Interviewer: Which surface does this nanobody cover?

Designer: It covers a patch of helices, strands and loops on ribosome-binding factor A from a Chloroflexota bacterium. All structures and outcomes here are computed, and none is confirmed by experiment.

Interviewer: The target sequence is: MARSTRPFTAREAGSVDRMRRVNDLLRDTIAEVVSRELKDPRLELALLSVTEVRASRDLRNATVFISAMTAPDSSPEEQSRVGQEAIDALTRAAPFIHRTIRRRLHMKRIPWPSFELDSRIAGSADIQERIRALSESQPSS

The starting binder, numbered sequentially rather than by an antibody scheme, is: QLQLVESGGGLVQAGGSMRLSCAASRNVDLGVTGWHRQAPGKQRELVAKILGSSTKYADSVKGRFTISRDNTKNTVYLQMNSLKVEDTAVYYCAFLSRDDPDPYWGQGTQVTVSS

This is the structural model for those sequences.
């Protein structure tokens, strides 16, 4: 099945590259703020990673994806609780995070961060086990 | 696939020192590495973490424990000084990459502090 695709114009390709650079800059900056600057004990003592940032083109909003450490034999309930606690704490810290990255970055607008769990980490040990069970047959080559 | 192997645990007298090592099978300088511990009947807790040059410590170990990283050996250390009986736990190394959302854990090493 063929899908019609149009090539990006030179201006569209440049805009995609700019947004990629903006997303990377925001990811790095937010990760540093979360790691070094937040005083919330739940965040300060948690092993968190900012895996991806997706800013809107108008830079009003950005979705910030978070992975949060859970023990490999954690129950699904504990995994959900750890993830939700991290998201709740980061959401409460959003004004501080926004203010701090505004001071560090010279961008036209600093997007408001919204925090979500990276879907690949929700139940990641359980998901890996399910994937392994489904692939017990030989993979087709 | 990242593998983490802890070593250096054992039995130590209260007031003593011990250094734990976490050897990684690949470079870990682009993520956050932490040492966790789990005492019997308690939840696993982070005691120290390192990201780049930034280090953070739980209040219960501040001033006594030091986390460090040797990128040439892909190894993260936990220097534990002035050990107390309440430091007795299984200590786990953990790593979260920026580029891979899956967490990695070592197998754990037992630290037992006798009075």
């Amino acid at each position: 099945m063929a899908r019609s695709t149009r090539p990006f114009t030179a201006r569209e390709a440049g805009s995609v590259d700019r947004m990629r650079r903006v997303n990377d800059l925001l990811r790095d900056t937010i990760a540093e703020v979360v790691s070094r600057e937040l005083k919330d004990p739940r965040l300060e003592l948690a092993l968190l990673s900012v895996t991806e940032v997706r800013a809107s083109r108008d830079l009003r909003n950005a979705t910030v994806f978070i992975s949060a450490m859970t023990a490999p034999d954690s129950s699904p309930e504990e995994q959900s609780r750890v993830g939700q606690e991290a998201i709740d704490a980061l959401t409460r810290a959003a004004p501080f995070i926004h203010r701090t990255i505004r001071r560090r970055l010279h961008m036209k607008r600093i997007p408001w961060p919204s925090f979500e769990l990276d879907s690949r980490i929700a139940g990641s040990a359980d998901i890996q086990e399910r994937i392994r069970a489904l692939s017990e047959s030989q993979p087709s080559s | 696939q990242l593998q983490l192997v802890e070593s250096g645990g054992g039995l130590v007298q209260a007031g003593g020192s011990m250094r734990l090592s976490c050897a990684a099978s690949r470079n870990v300088d682009l993520g956050v590495t932490g040492w966790h511990r789990q005492a019997p009947g308690k939840q696993r807790e982070l005691v120290a973490k390192i990201l780049g040059s930034s280090t953070k410590y739980a209040d219960s170990v501040k001033g006594r424990f030091t986390i460090s990283r040797d990128n040439t050996k892909n190894t993260v250390y936990l220097q534990m000084n002035s050990l107390k009986v309440e430091d007795t736990a299984v200590y786990y190394c953990a790593f979260l990459s920026r580029d891979d959302p899956d967490p990695y854990w070592g197998q754990g090493t037992q630290v037992t502090v006798s009075s």

The first trial combines V32P in CDR1, S54I in CDR2 and D100T in CDR3. What happens?

Designer: Computed binding goes up sharply, making this the best design so far. Binder Val32 rests against target Leu47, while proline also reaches Leu48 and Ser49. Binder Ser54 meets target Arg36, while the larger isoleucine adds Glu32 and Ser35. Binder Asp100 has no steady partner, and threonine only grazes the target. Broader packing plausibly helps, but no single swap can take the credit.

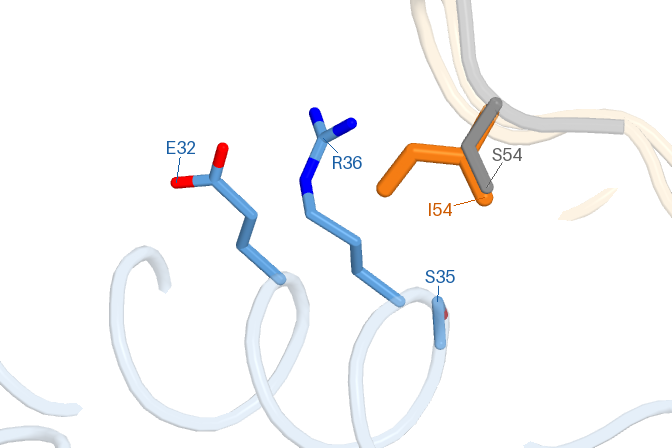
S54I beside target Glu32, Ser35 and Arg36, with the old side chain gray, the new one orange and target residues blue. Throughout, dashed lines are the polar contacts of just the one model drawn; the description keeps to bonds found in a majority of the models.

Interviewer: What about P101G in CDR3?

Designer: It is predicted to be tolerated, with no real gain, so proline stays. Binder Pro101 lies against target Asp118 and Arg120. Glycine instead forms a backbone hydrogen bond to target Ser67, while binder Ser97 and Asp99 lose theirs to target Ser49 and Arg120. These changes may roughly cancel.

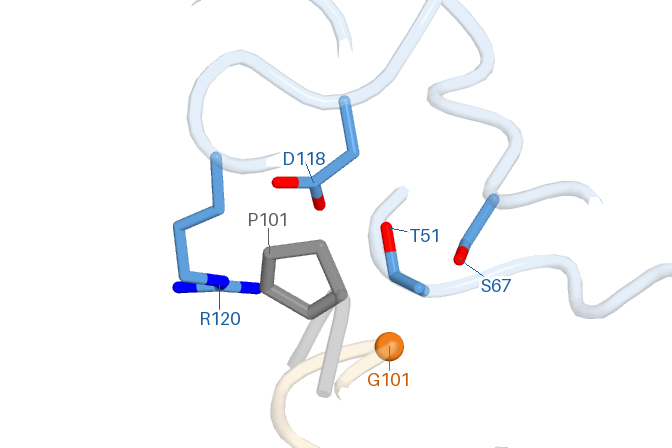
P101G with target Thr51, Ser67, Asp118 and Arg120.

Interviewer: And T33M in CDR1?

Designer: This swap is predicted to be advantageous and is carried forward. Threonine and methionine both merely brush target Leu47, so the contacts do not explain the gain.

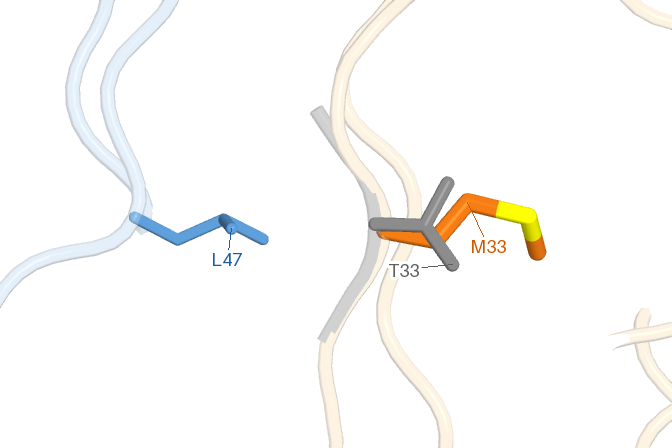
T33M beside target Leu47.

Interviewer: How does K56E in CDR2 fare alongside L96D and D102Y in CDR3?

Designer: Computed binding goes down steeply, and all are dropped. Binder Lys56 normally forms a salt bridge with target Glu44, and binder Leu96 nestles against target Leu47, Leu48, Ser49, Ala68 and Met69. Binder Asp102 hardly engages. The variant cannot be placed reliably. Reversing a charge or burying a carboxylate among nonpolar groups could each be responsible.

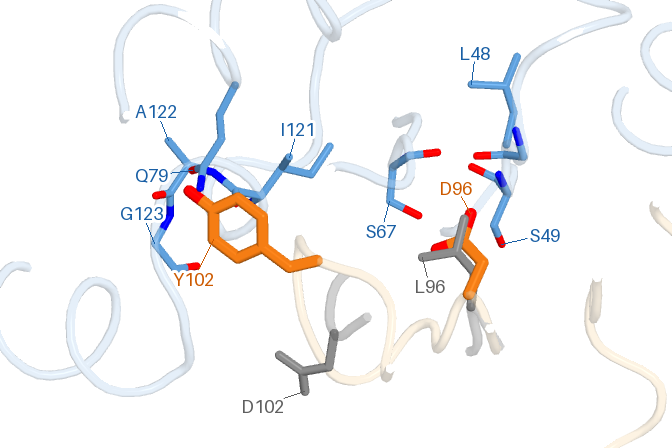
L96D and D102Y overlaid on the earlier pose, with target residues including Leu47, Leu48, Ser49 and Ala122.

Interviewer: What does R98H do in CDR3?

Designer: It is predicted to be severely damaging, so arginine stays. Binder Arg98 forms a salt bridge with target Asp28, which the shorter, mostly neutral histidine loses. The neighbouring bridge from binder Asp99 to target Arg27 also disappears, suggesting that these charge pairs help hold the loop against the helix.

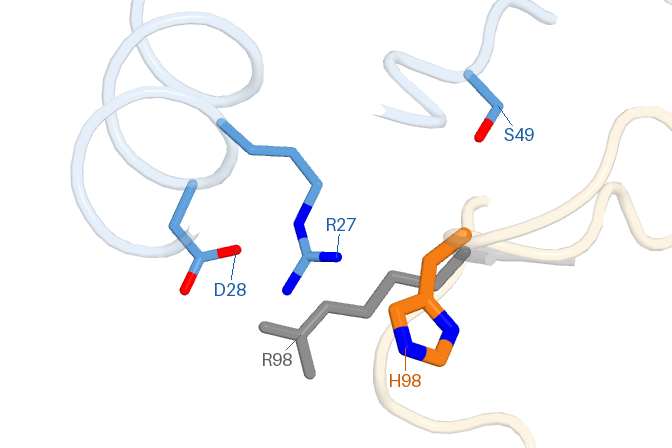
R98H with target Arg27, Asp28 and Ser49.

Interviewer: Suppose I54M in CDR2 comes with L96T and D99S in CDR3?

Designer: Computed binding goes down a long way, and none is kept. No dependable pose emerges. Threonine offers less nonpolar surface to the target's Leu47 and Met69 patch, serine lacks the charge to pair with target Arg27, and methionine is more flexible than the isoleucine lying along the helix. Their effects cannot be separated.

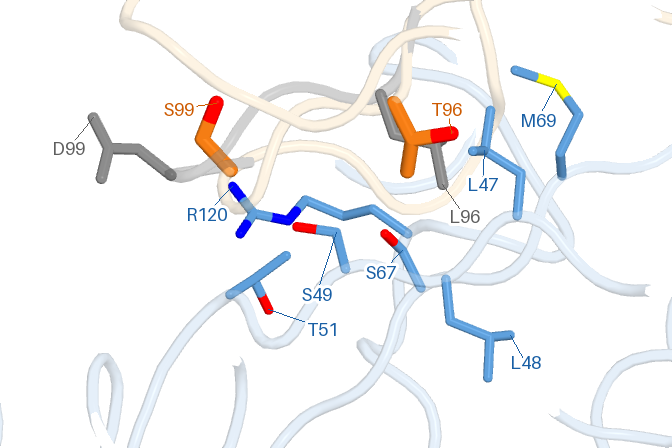
L96T and D99S overlaid on the earlier pose, with target residues including Leu47, Ser49, Met69 and Arg120.

Interviewer: And K49L alone, in CDR2?

Designer: That is predicted to be highly damaging, and lysine stays. Binder Lys49 donates hydrogen bonds to the backbone of target Leu43, Glu44 and Ala46. Leucine's side chain cannot, and the binder adopts a different pose, with its Leu49 against target Ile131. The lysine's amine appears to fix the binder's position.

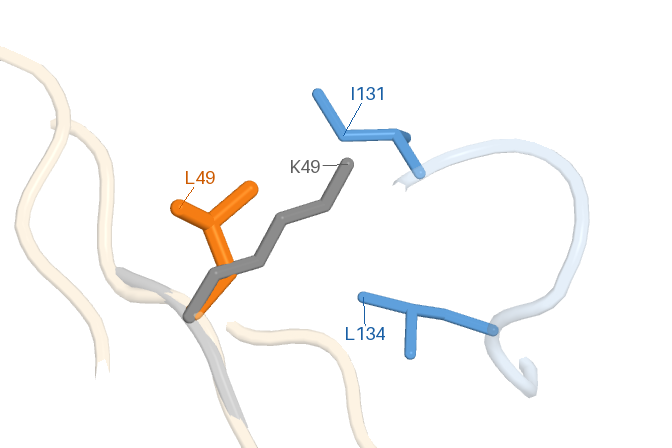
K49L near target Ile131 and Leu134, with the old binder laid onto the new pose.

Interviewer: What comes of M33Y in CDR1 with D102V and P103F in CDR3?

Designer: Together they are predicted to be tolerated, leaving the best design so far unchanged. Binder positions 33 and 102 remain marginal contacts. Binder Pro103 meets target Met69, and the larger phenylalanine adds Thr70. Nearby packing is reshuffled: binder Ala94 gains target Met69 as binder Leu96 loses it, and binder Pro32 and His36 also give up contacts. This looks like an even trade.

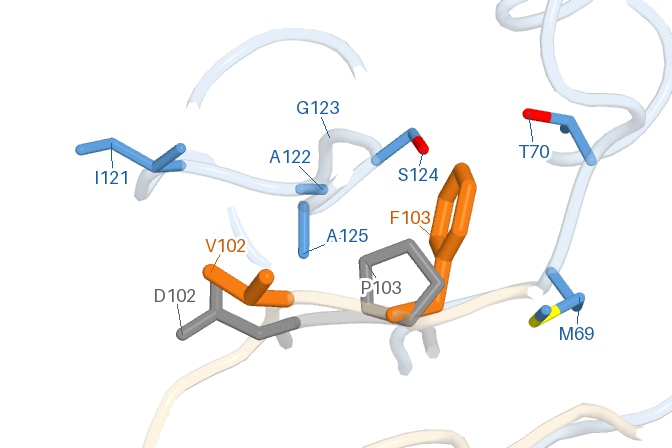
P103F and D102V with target residues including Met69, Thr70, Ile121 and Ser124.

Interviewer: How about G34I in CDR1?

Designer: Computed binding goes down heavily, so glycine stays. Binder Gly34 only skims target Leu47, and the isoleucine variant has no trustworthy placement. There may be no room for a branched side chain, or the backbone may need glycine's freedom.

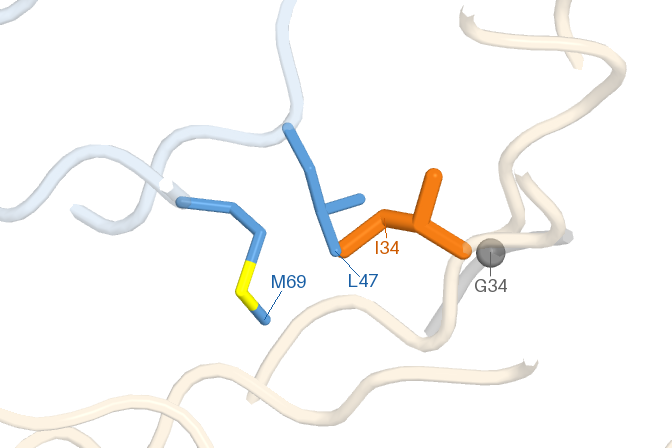
G34I overlaid on the earlier pose, with target Leu47 and Met69.

Interviewer: What happens with L51Y in CDR2?

Designer: Computed binding goes up, and the swap joins the best design so far. Binder Leu51 contacts target Ala31, whereas tyrosine spans both Ala31 and Ser35. Those lie one helical turn apart, so the broad ring probably covers that face better.

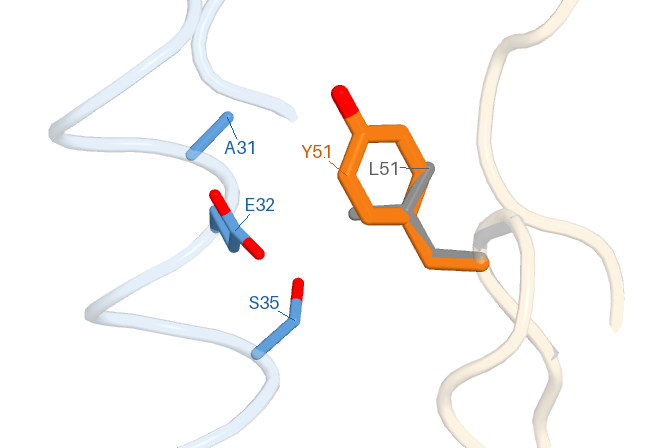
L51Y beside target Ala31, Glu32 and Ser35.

Interviewer: And P32A in CDR1?

Designer: The swap is predicted to be damaging, and proline stays. Binder Pro32 touches target Leu47 and Ser49, but alanine keeps only Leu47. Binder Ile54 also loses target Glu32. Proline's ring may supply both packing surface and a useful restraint on the loop.

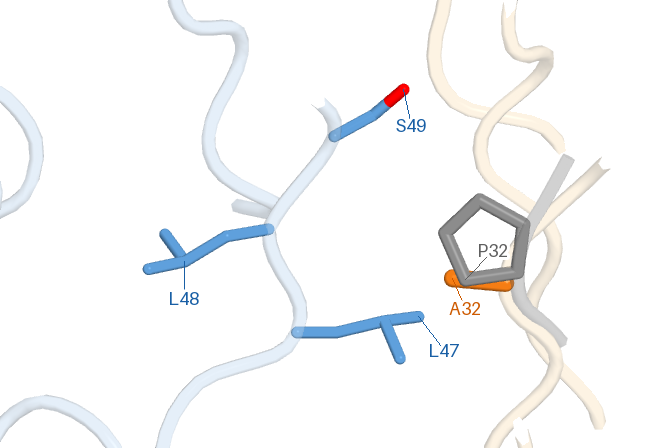
P32A with target Leu47, Leu48 and Ser49.

Interviewer: Back in CDR3, what does R98S do?

Designer: Computed binding goes down, so arginine is retained. Serine loses the salt bridge to target Asp28 and makes only glancing contacts. Unlike histidine, it spares the bridge from binder Asp99, which might explain the smaller penalty, although the parent designs differ.

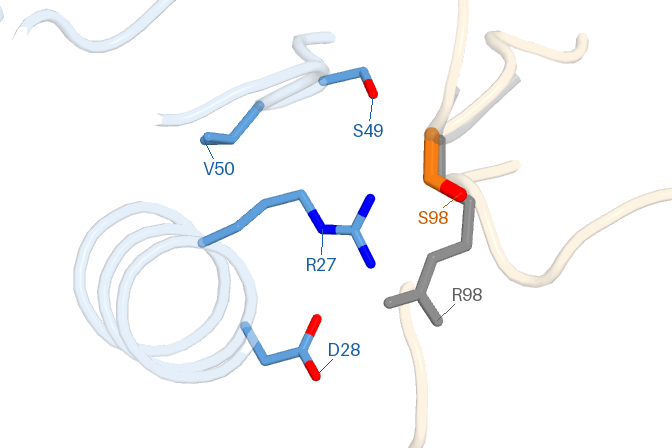
R98S with target Arg27, Asp28, Ser49 and Val50.

Interviewer: What about K49W in CDR2, plus F95L and P101K in CDR3?

Designer: The combination is predicted to be strongly damaging and is discarded. Its pose is uncertain. Bulky tryptophan is unlikely to reproduce binder Lys49's hydrogen bonds, which fits the leucine result. Still, replacing binder Phe95, at the edge of target Met69, or putting lysine near target Asp118 and Arg120 could contribute.

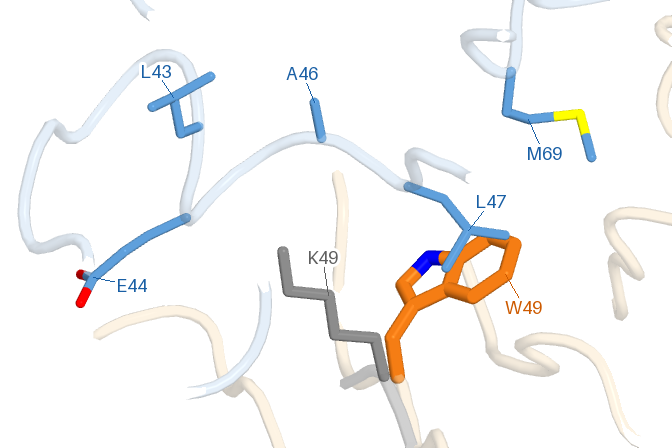
K49W overlaid on the earlier pose, with target Leu43, Glu44, Ala46, Leu47 and Met69.

Interviewer: How do Y51L and S53N in CDR2 fare with T100E in CDR3?

Designer: Computed binding goes down sharply, and none is adopted. Binder Leu51 now only grazes target Ala31 and Ser35, while binder positions 53 and 100 go from faint contacts to no steady ones. Binder Ser97 also loses its hydrogen bond to target Ser49. Removing the tyrosine probably explains part of the drop, given its earlier benefit alone.

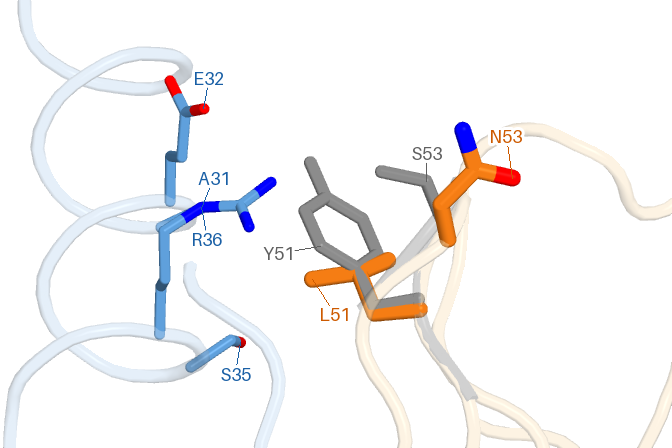
Y51L and S53N beside target Ala31, Glu32, Ser35 and Arg36.

Interviewer: And M33A in CDR1 with F95M and R98H in CDR3?

Designer: This set is predicted to be very damaging and is left behind. The variant has no reliable pose. Binder Met33 and Phe95 touch the target only lightly, whereas binder Arg98 pairs with target Asp28. R98H is costly alone and could suffice here, though the other swaps may add to it.

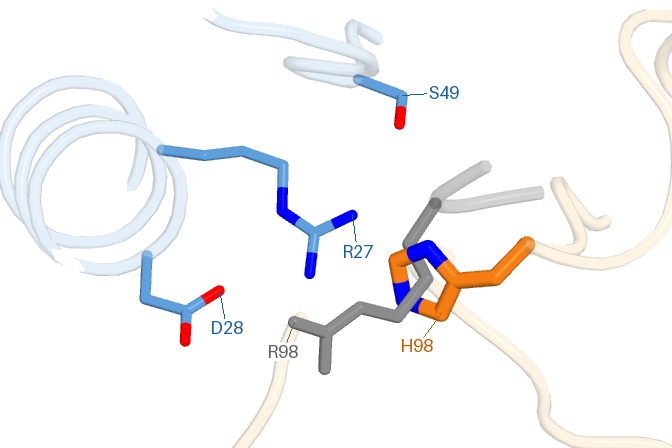
R98H overlaid on the earlier pose, with target Arg27, Asp28 and Ser49.

Interviewer: Which design ranks highest overall?

Designer: The one carrying V32P, T33M, L51Y, S54I and D100T. Its computed binding is far above the start's, and its interface is confidently predicted. Its sequence is: QLQLVESGGGLVQAGGSMRLSCAASRNVDLGPMGWHRQAPGKQRELVAKIYGSITKYADSVKGRFTISRDNTKNTVYLQMNSLKVEDTAVYYCAFLSRDTPDPYWGQGTQVTVSS

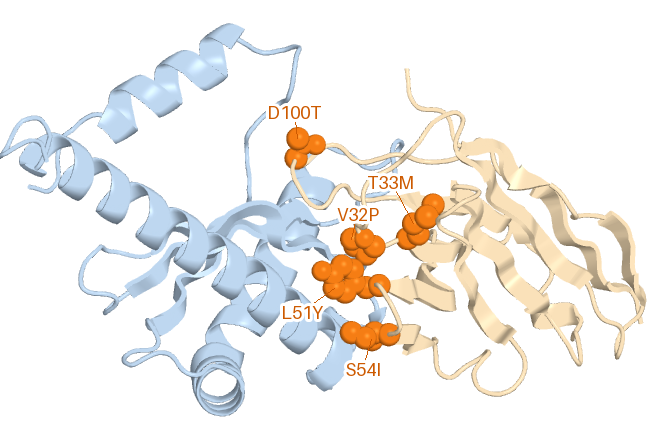
The final complex, with the target pale blue, the binder pale orange and side chains that differ from the start as orange spheres.

Interviewer: So what does this target want from a binder?

Designer: The predictions favor a nonpolar centre, with binder Pro32 and Leu96 covering target Leu47 and Ser49, and binder Leu96, Pro103 and framework Trp105 surrounding target Met69. Along the target helix from Ala31 to Arg36, they favor an aromatic ring at binder position 51, with Ile54 packing alongside. Methionine outranks threonine at binder position 33, for unclear reasons.

They also favor specific polar partners: binder Lys49 and Lys56 for the target backbone, and binder Arg98 and Asp99 for target Asp28 and Arg27. On the binder, they argue against a hydrophobic replacement for Lys49, a shorter neutral residue at 98, alanine at 32 and bulk at Gly34. A polar residue at 96 also looks unfavorable, though that evidence comes only from combined swaps.